# Mutating a nanobody against a polyketide cyclase

This site on a polyketide cyclase from Gammaproteobacteria poses a mixed chemical problem. Aromatic rings and small alanines offer nonpolar surface, while nearby glutamates and exposed loop backbone need polar partners if a binder displaces their water. The binder was a 125-residue nanobody, numbered sequentially along its chain, with binding loops CDR1, CDR2 and CDR3. All structures and effects came from comparing computationally predicted interfaces, and none was measured.

Target sequence: MSHASGSQTRTFTLPAPCARVFPYFTAEGERQWAPGWAPEMLSGDRKRGSAFRTRAPDGRVTTWIVSAYEPATHRVSYARLAEGSNIGLVDVRCEPADAGRSRISVSYTLTALGSEGDAYVRAFLDDAAYTAYIDEWRQQLTAALAREPR

Starting nanobody: QVQLQESGGGLVQAGGSLRLSCAASGHVDIIKFVGWFRQAPGKEREFVGAINLVLGITSYADSVKDRFTISRDNAKNTVYLEMNNLKPEDTAVYYCAAGEFTTRGRYSEELFPYWGQGTQVTVSS

The predicted pose of the binder on its target:
Amino acid sequence: MSHASGSQTRTFTLPAPCARVFPYFTAEGERQWAPGWAPEMLSGDRKRGSAFRTRAPDGRVTTWIVSAYEPATHRVSYARLAEGSNIGLVDVRCEPADAGRSRISVSYTLTALGSEGDAYVRAFLDDAAYTAYIDEWRQQLTAALAREPR
Amino acid sequence: QVQLQESGGGLVQAGGSLRLSCAASGHVDIIKFVGWFRQAPGKEREFVGAINLVLGITSYADSVKDRFTISRDNAKNTVYLEMNNLKPEDTAVYYCAAGEFTTRGRYSEELFPYWGQGTQVTVSS
Repeated sequence: MSHASGSQTRTFTLPAPCARVFPYFTAEGERQWAPGWAPEMLSGDRKRGSAFRTRAPDGRVTTWIVSAYEPATHRVSYARLAEGSNIGLVDVRCEPADAGRSRISVSYTLTALGSEGDAYVRAFLDDAAYTAYIDEWRQQLTAALAREPR
Repeated sequence: QVQLQESGGGLVQAGGSLRLSCAASGHVDIIKFVGWFRQAPGKEREFVGAINLVLGITSYADSVKDRFTISRDNAKNTVYLEMNNLKPEDTAVYYCAAGEFTTRGRYSEELFPYWGQGTQVTVSS
């Protein structure tokens, strides 16, 4: 019996160059814009192999490891395990766009670990739900950039 | 630009049940989550529970876990708080609140720009 699995990617544009935008996608950097983001670092900080833990609103613990960190090309990737629910990858890539802007690609690849996780994975990877979730990233990051114009 | 209105409060005996409603109007498309808070006399307002409308996931304070259930009716733009096995310590004014961005952590009051006026729930012994 297979469990729910899939991948979703969405892109959006931010009004700042990649060098300004990319630091927001590290574990520490997400504190600046992601509501409720409160990583507990277990080791390292942002480089490959760094590990941290977060707790979802329902109390579920997610353990993260940085699987790639490439600041020169503005790419960062994570593997993550949401205990008892799902395992997955998160990939963020920042590329230059016109007029000093950045194009951001965000990919989630998730696999449910059992029947409990099937509902979560299907809900999260629904086209409309994922689009709305990533549009929240765009809105929050735009606000954070406005607060830090230099 | 979003208005919230609670209803369903009242007097109930210990062990009883009530269902509160939170009806949203105005620009409801921007709402991503709805939470319930309560404030007993002389105490600070405390989190009761919330629903993430994008993912359908609910969260509850430990004190009400397994007794309270949050659900929704998207056609009516309404979120419900079903309260079972009520205790005198559940006596409070209950508020619904709404926010525009989902949280990846704990729900706190600053995440909720929109608030209802509150509805009284009184649980007698």

## 1. Phe101Ala and Gly105Ala

In the binder's CDR3, Phe101 lay against the target's helical Glu136, Gln139 and Gln140, while Gly105 grazed target Pro35, Gly36, Arg55 and Pro57. Changing both to alanine likely made a far poorer binder than the starting design. No reliable binding arrangement emerged. Losing the ring or restricting the flexible glycine could each have been responsible.

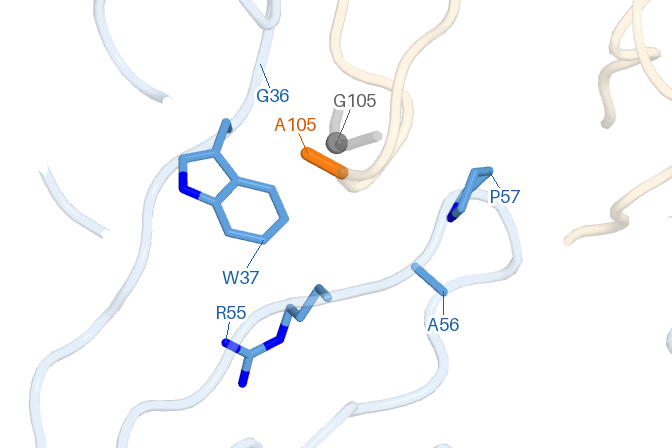
Gly105Ala near target Gly36, Trp37, Arg55 and Pro57, with the old side chain gray, the new one orange and target residues blue. Here and below, any dashes link polar atoms that lie close in one sampled model; the text goes by what most predictions agree on, which may be fewer bonds.

## 2. Ser59Asn and Phe101Ser

Ser59, in the binder's CDR2, hydrogen-bonded to the backbone of target Pro57 and Asp58, and Phe101 covered the helix around target Gln139. With Ser59Asn and Phe101Ser, predicted binding became much worse. The model could not place the variant with confidence. Serine probably offered too little surface to replace the ring, although asparagine may also have fitted the backbone poorly.

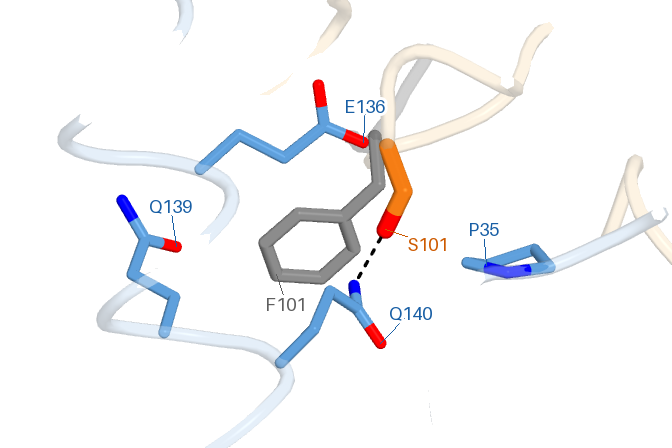
Phe101Ser beside target Pro35, Glu136, Gln139 and Gln140.

## 3. Ser59Arg and Tyr107Trp

This step enlarged two binder residues at the same target loop: Ser59, bonded to its backbone, and CDR3 Tyr107, resting on its Pro57. The variant showed a loss of predicted affinity, and its placement was uncertain. Arginine could in principle pair with target Asp58, but either larger side chain may have crowded the loop.

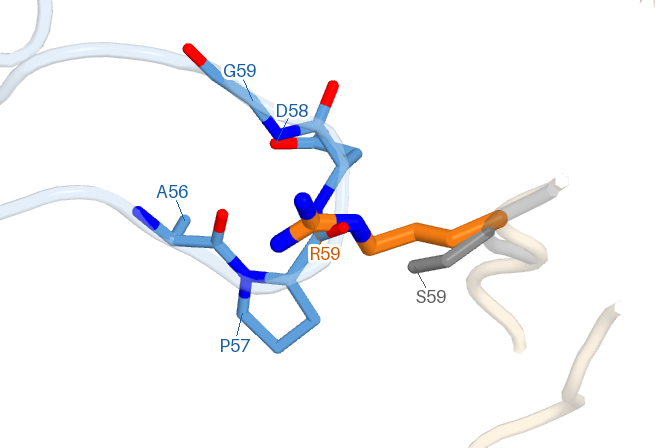
Ser59Arg near target Ala56, Pro57 and Asp58, with the variant laid onto the earlier design's pose.

## 4. Glu100Tyr

Binder Glu100, in CDR3, had no steady contact with the target. When it became tyrosine, modelled binding worsened sharply and no dependable complex was found. The contacts did not explain this, though an effect on the shape of CDR3 was possible.

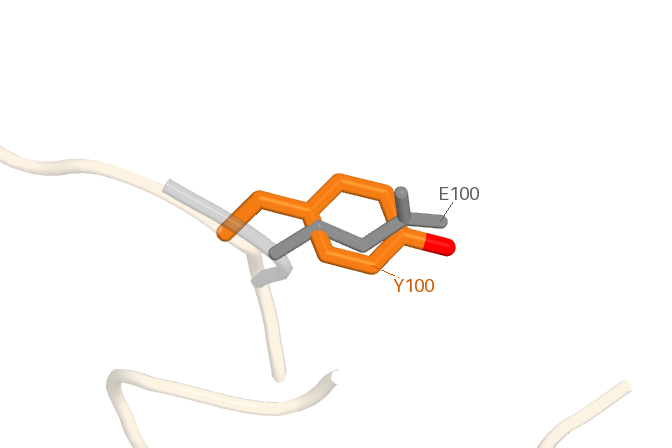
Glu100Tyr laid onto the earlier design's pose, with no target residue close enough to be drawn.

## 5. Phe101Asn and Arg104Gln

Binder Arg104, in CDR3, formed a salt bridge with target Glu30, packed against Trp37, and hydrogen-bonded to Tyr133 and, backbone to backbone, to Pro35. It became glutamine, while the helix-covering Phe101 became asparagine. The predicted outcome was a steep decline, with no trustworthy pose. Glutamine is shorter than arginine and uncharged, so the salt bridge was presumably lost along with the ring's packing.

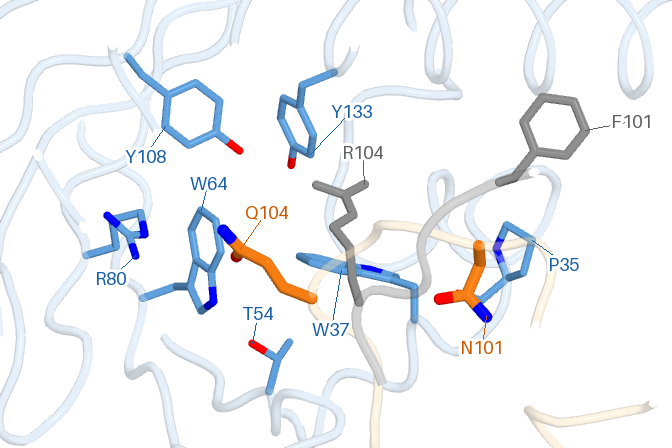
Arg104Gln and Phe101Asn, with target residues including Pro35, Trp37 and Tyr133.

## 6. Leu55Phe

Leu55, in the binder's CDR2, touched target Phe124. With phenylalanine in its place, the variant was predicted to outperform the best design so far by a wide margin, and the mutation was carried forward.

The ring kept Phe124 and also reached target Ala129 and Tyr133, probably filling a nonpolar patch that leucine had only partly covered. Binder Thr102 shifted its packing from target Glu136 to Tyr133, and Ser59 lost its hydrogen bond to target Pro57.

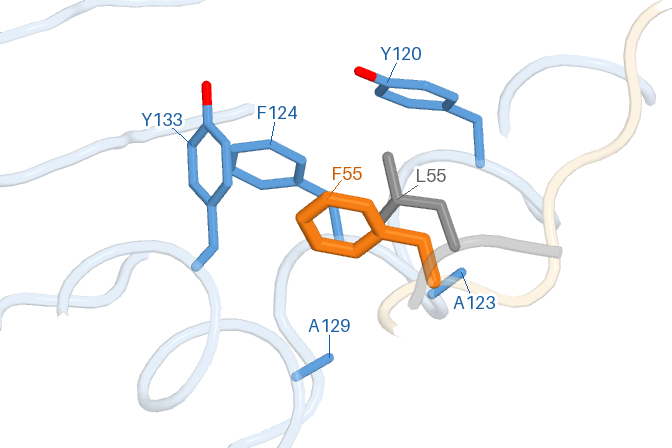
Leu55Phe among target Tyr120, Ala123, Phe124, Ala129 and Tyr133.

## 7. Phe55Tyr and Thr102Val

Binder Phe55 sat against target Phe124, Ala129 and Tyr133. Thr102, in CDR3, touched Tyr133 and hydrogen-bonded to Glu136 through both backbone and side chain. Phe55Tyr with Thr102Val likely gave a much weaker binder than the best design so far, and its position on the target was unresolved. One mutation added a hydroxyl at a nonpolar patch and the other removed one from a polar partner, so either could have been costly.

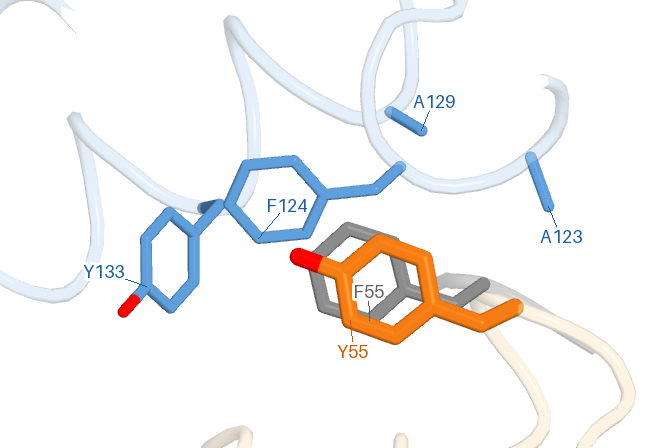
Phe55Tyr beside target Ala123, Phe124, Ala129 and Tyr133.

## 8. Phe55Asp and Thr102Phe

The same binder residues, Phe55 on the nonpolar patch and Thr102 at target Glu136, became aspartate and phenylalanine. Computed binding got far worse, and no convincing complex formed. Burying a carboxylate among nonpolar groups is generally expensive, and phenylalanine cannot supply threonine's side-chain hydrogen bond. The step did not separate these possible causes.

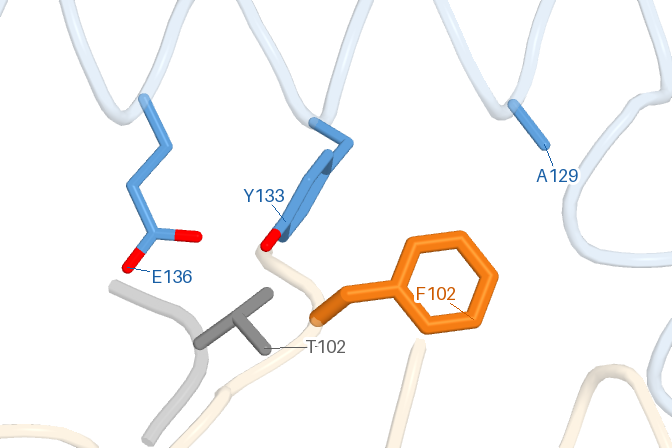
Thr102Phe near target Ala129, Tyr133 and Glu136.

## 9. Phe55Leu and Phe101Asn

Binder Phe55, on the patch around target Phe124, reverted to leucine, and Phe101, on target Glu136, Gln139 and Gln140, became asparagine. The result was a large loss of predicted affinity.

Leu55 touched target Phe124 and Tyr133 but not Ala129, and Asn101 only brushed Pro35, Glu136 and Gln140. Among smaller shifts, binder Val54 gained target Ala132 and Lys32 left Glu136. Undoing step 6 probably explained much of the loss, with thinner packing at 101 perhaps adding to it. This variant still had a defined pose and differed from that of step 5 only in keeping Arg104, which suggested that the arginine helped hold the binder in place.

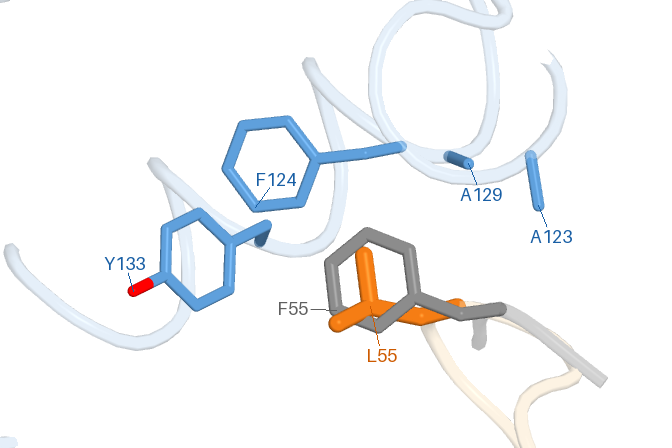
Phe55Leu beside target Ala123, Phe124, Ala129 and Tyr133.

## 10. Phe101Trp and Thr103Leu

Binder Phe101 covered the helix at target Glu136, Gln139 and Gln140, while Thr103, also in CDR3, now only skimmed target Pro35, Gly36 and Pro57. With tryptophan and leucine at these positions, expected binding worsened greatly, and the binder could not be placed reliably. Either larger side chain might have displaced CDR3.

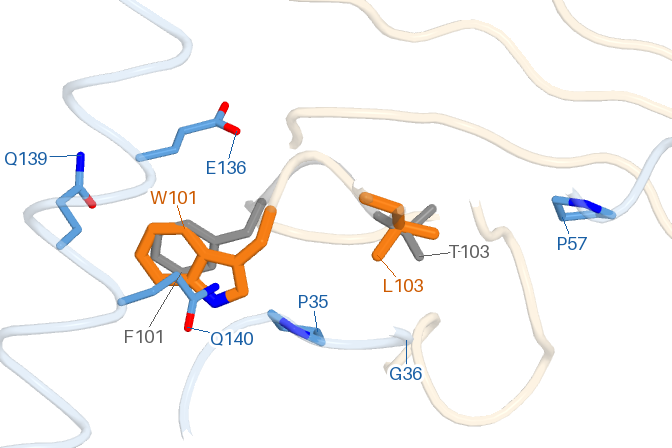
Phe101Trp and Thr103Leu near target Pro35, Gly36, Pro57, Glu136, Gln139 and Gln140.

## 11. Arg104Tyr

In the best design so far, binder Arg104 lay against target Ala34, Trp37 and Trp137, with its bonds to Glu30, Pro35 and Tyr133 intact. It alone was changed, to tyrosine. The predicted outcome was a severe decline, without a credible pose. Despite its aromatic lining, this pocket apparently needed a long, flexible cation that could reach Glu30.

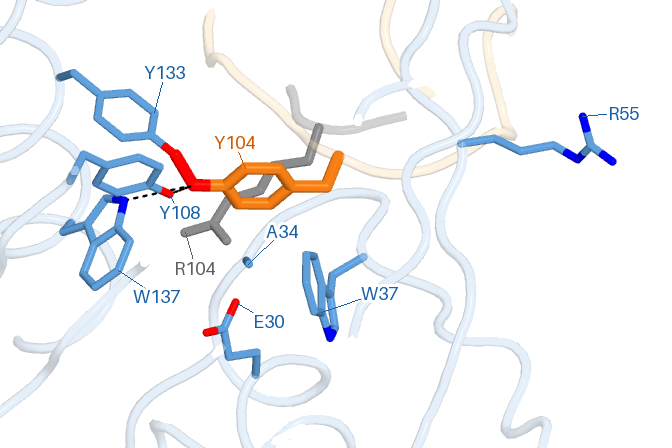
Arg104Tyr among target Glu30, Ala34, Trp37, Tyr133 and Trp137.

## 12. Lys32Arg and Gly105Leu

Lys32, in the binder's CDR1, touched target Glu136, and Gly105 now shared a backbone hydrogen bond with target Gly36. After Lys32Arg and Gly105Leu, the best design so far was predicted to remain much the better binder. The variant found no settled position. Arginine preserved the charge, so a bulky leucine at the close backbone approach seemed the likelier cause, although it was not tested alone.

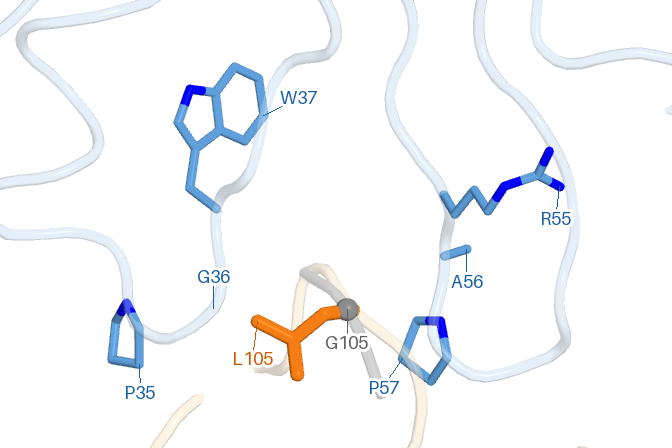
Gly105Leu near target Pro35, Gly36, Trp37, Arg55 and Pro57.

## 13. Val54Ile and Ile57Leu

In the binder's CDR2, Val54 touched target Ala129 and Ile57 touched target Tyr120. Val54Ile with Ile57Leu likely made a better binder than the best design so far, and both were carried forward.

Ile54 extended to target Ala132 and Glu136, and Leu57 added Ala123, while binder Lys32 lost its contact with Glu136. An extra carbon at one position and shifted branching at the other probably improved the fit over the small helical alanines. Neither mutation could be credited separately.

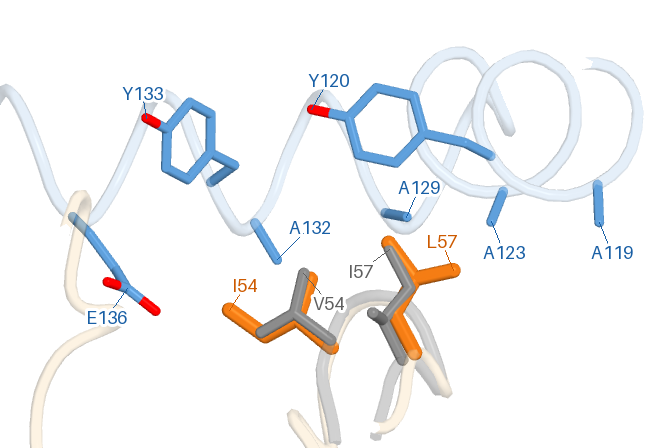
Val54Ile and Ile57Leu against target Tyr120, Ala123, Ala129, Ala132 and Glu136.

## 14. Phe101Trp

Binder Phe101, still resting on target Glu136, Gln139 and Gln140, was replaced by tryptophan with no accompanying mutation. Predicted binding stayed about where it was, and phenylalanine was retained.

Tryptophan kept those contacts and added target Pro35, while binder Thr103 settled against target Pro57. The position evidently had room for a larger ring but gained little from it. This pointed to Thr103Leu as the main problem in step 10, although CDR2 had changed in between.

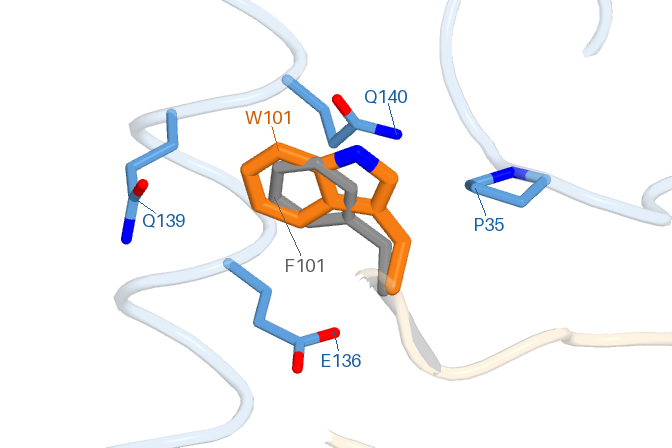
Phe101Trp beside target Pro35, Glu136, Gln139 and Gln140.

## 15. Thr103Leu and Arg104Tyr

Binder Thr103, lightly touching target Pro35, Gly36 and Pro57, became leucine, and Arg104, paired with target Glu30, became tyrosine. Predicted affinity fell heavily, and the complex was poorly defined. Arg104Tyr had done as much alone in step 11, so this step said little about leucine.

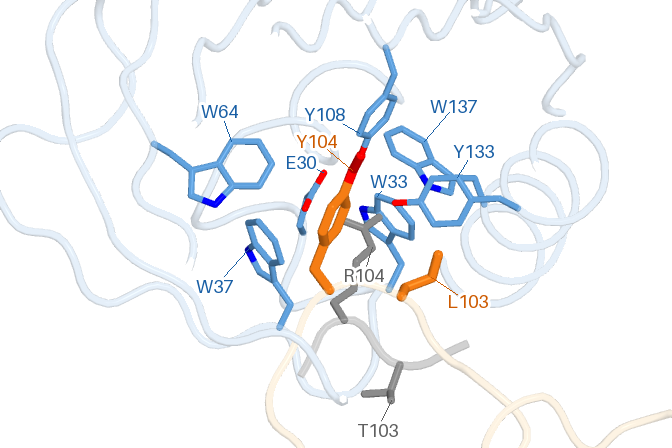
Arg104Tyr and Thr103Leu, with target residues including Glu30, Trp37, Tyr133 and Trp137.

## 16. Arg104Tyr and Arg106Tyr

Two CDR3 arginines of the binder became tyrosines: Arg104, in the pocket by target Glu30, and Arg106, which grazed target Arg55, Ala56 and Pro57. Modelled binding worsened drastically, with no reliable placement. Losing Arg104 was probably enough to explain this, and the second tyrosine did not compensate.

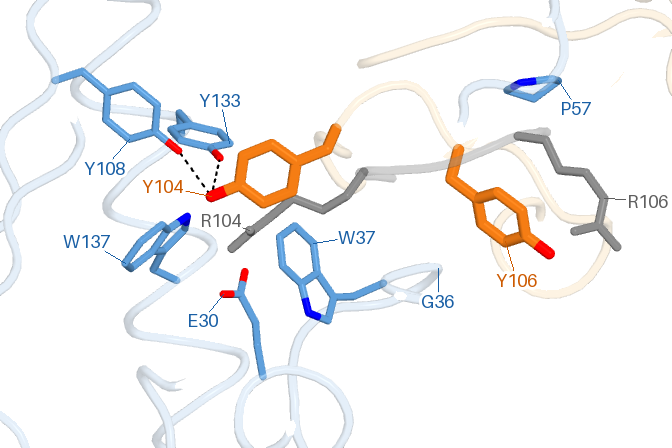
Arg104Tyr and Arg106Tyr, with target residues including Glu30, Gly36, Trp37, Pro57 and Tyr133.

## The resulting design

The best design overall came from step 13 and carried Val54Ile, Leu55Phe and Ile57Leu, all in CDR2. Its interface was modelled with confidence, and it was predicted to bind far better than the starting nanobody.

Final sequence: QVQLQESGGGLVQAGGSLRLSCAASGHVDIIKFVGWFRQAPGKEREFVGAINLIFGLTSYADSVKDRFTISRDNAKNTVYLEMNNLKPEDTAVYYCAAGEFTTRGRYSEELFPYWGQGTQVTVSS

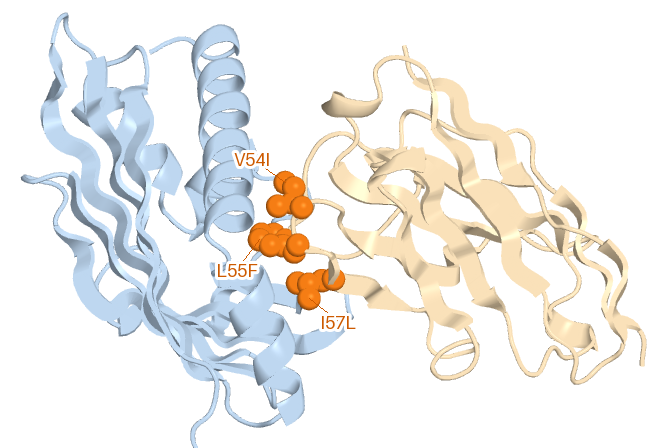
The whole final complex, with the target pale blue, the binder pale orange and the side chains that differ from the start as orange spheres.

## What the target wants from a binder

The predictions favored fuller nonpolar coverage of the target's helical patch at Tyr120, Ala123, Phe124, Ala129, Ala132 and Tyr133. Phenylalanine at binder position 55 gave the clearest gain, and Ile54 with Leu57 added to it.

In the binder's CDR3, they favored keeping Arg104, whose charge met target Glu30 beside Trp37 and Trp137. Position 101 accepted either phenylalanine or tryptophan against the target helix. The models also supported Thr102 for hydrogen bonding to target Glu136, Gly105 for its approach to target Gly36, and Ser59 and Tyr107 at the target's Pro57–Asp58 loop, although these were only ever mutated in pairs.

The clearest mutations to avoid were Arg104Tyr and Glu100Tyr, the latter showing that a residue without steady target contact could still matter. With less certainty, the predictions also disfavored polar groups at binder position 55, small side chains at 101, and added bulk at 103 or 105.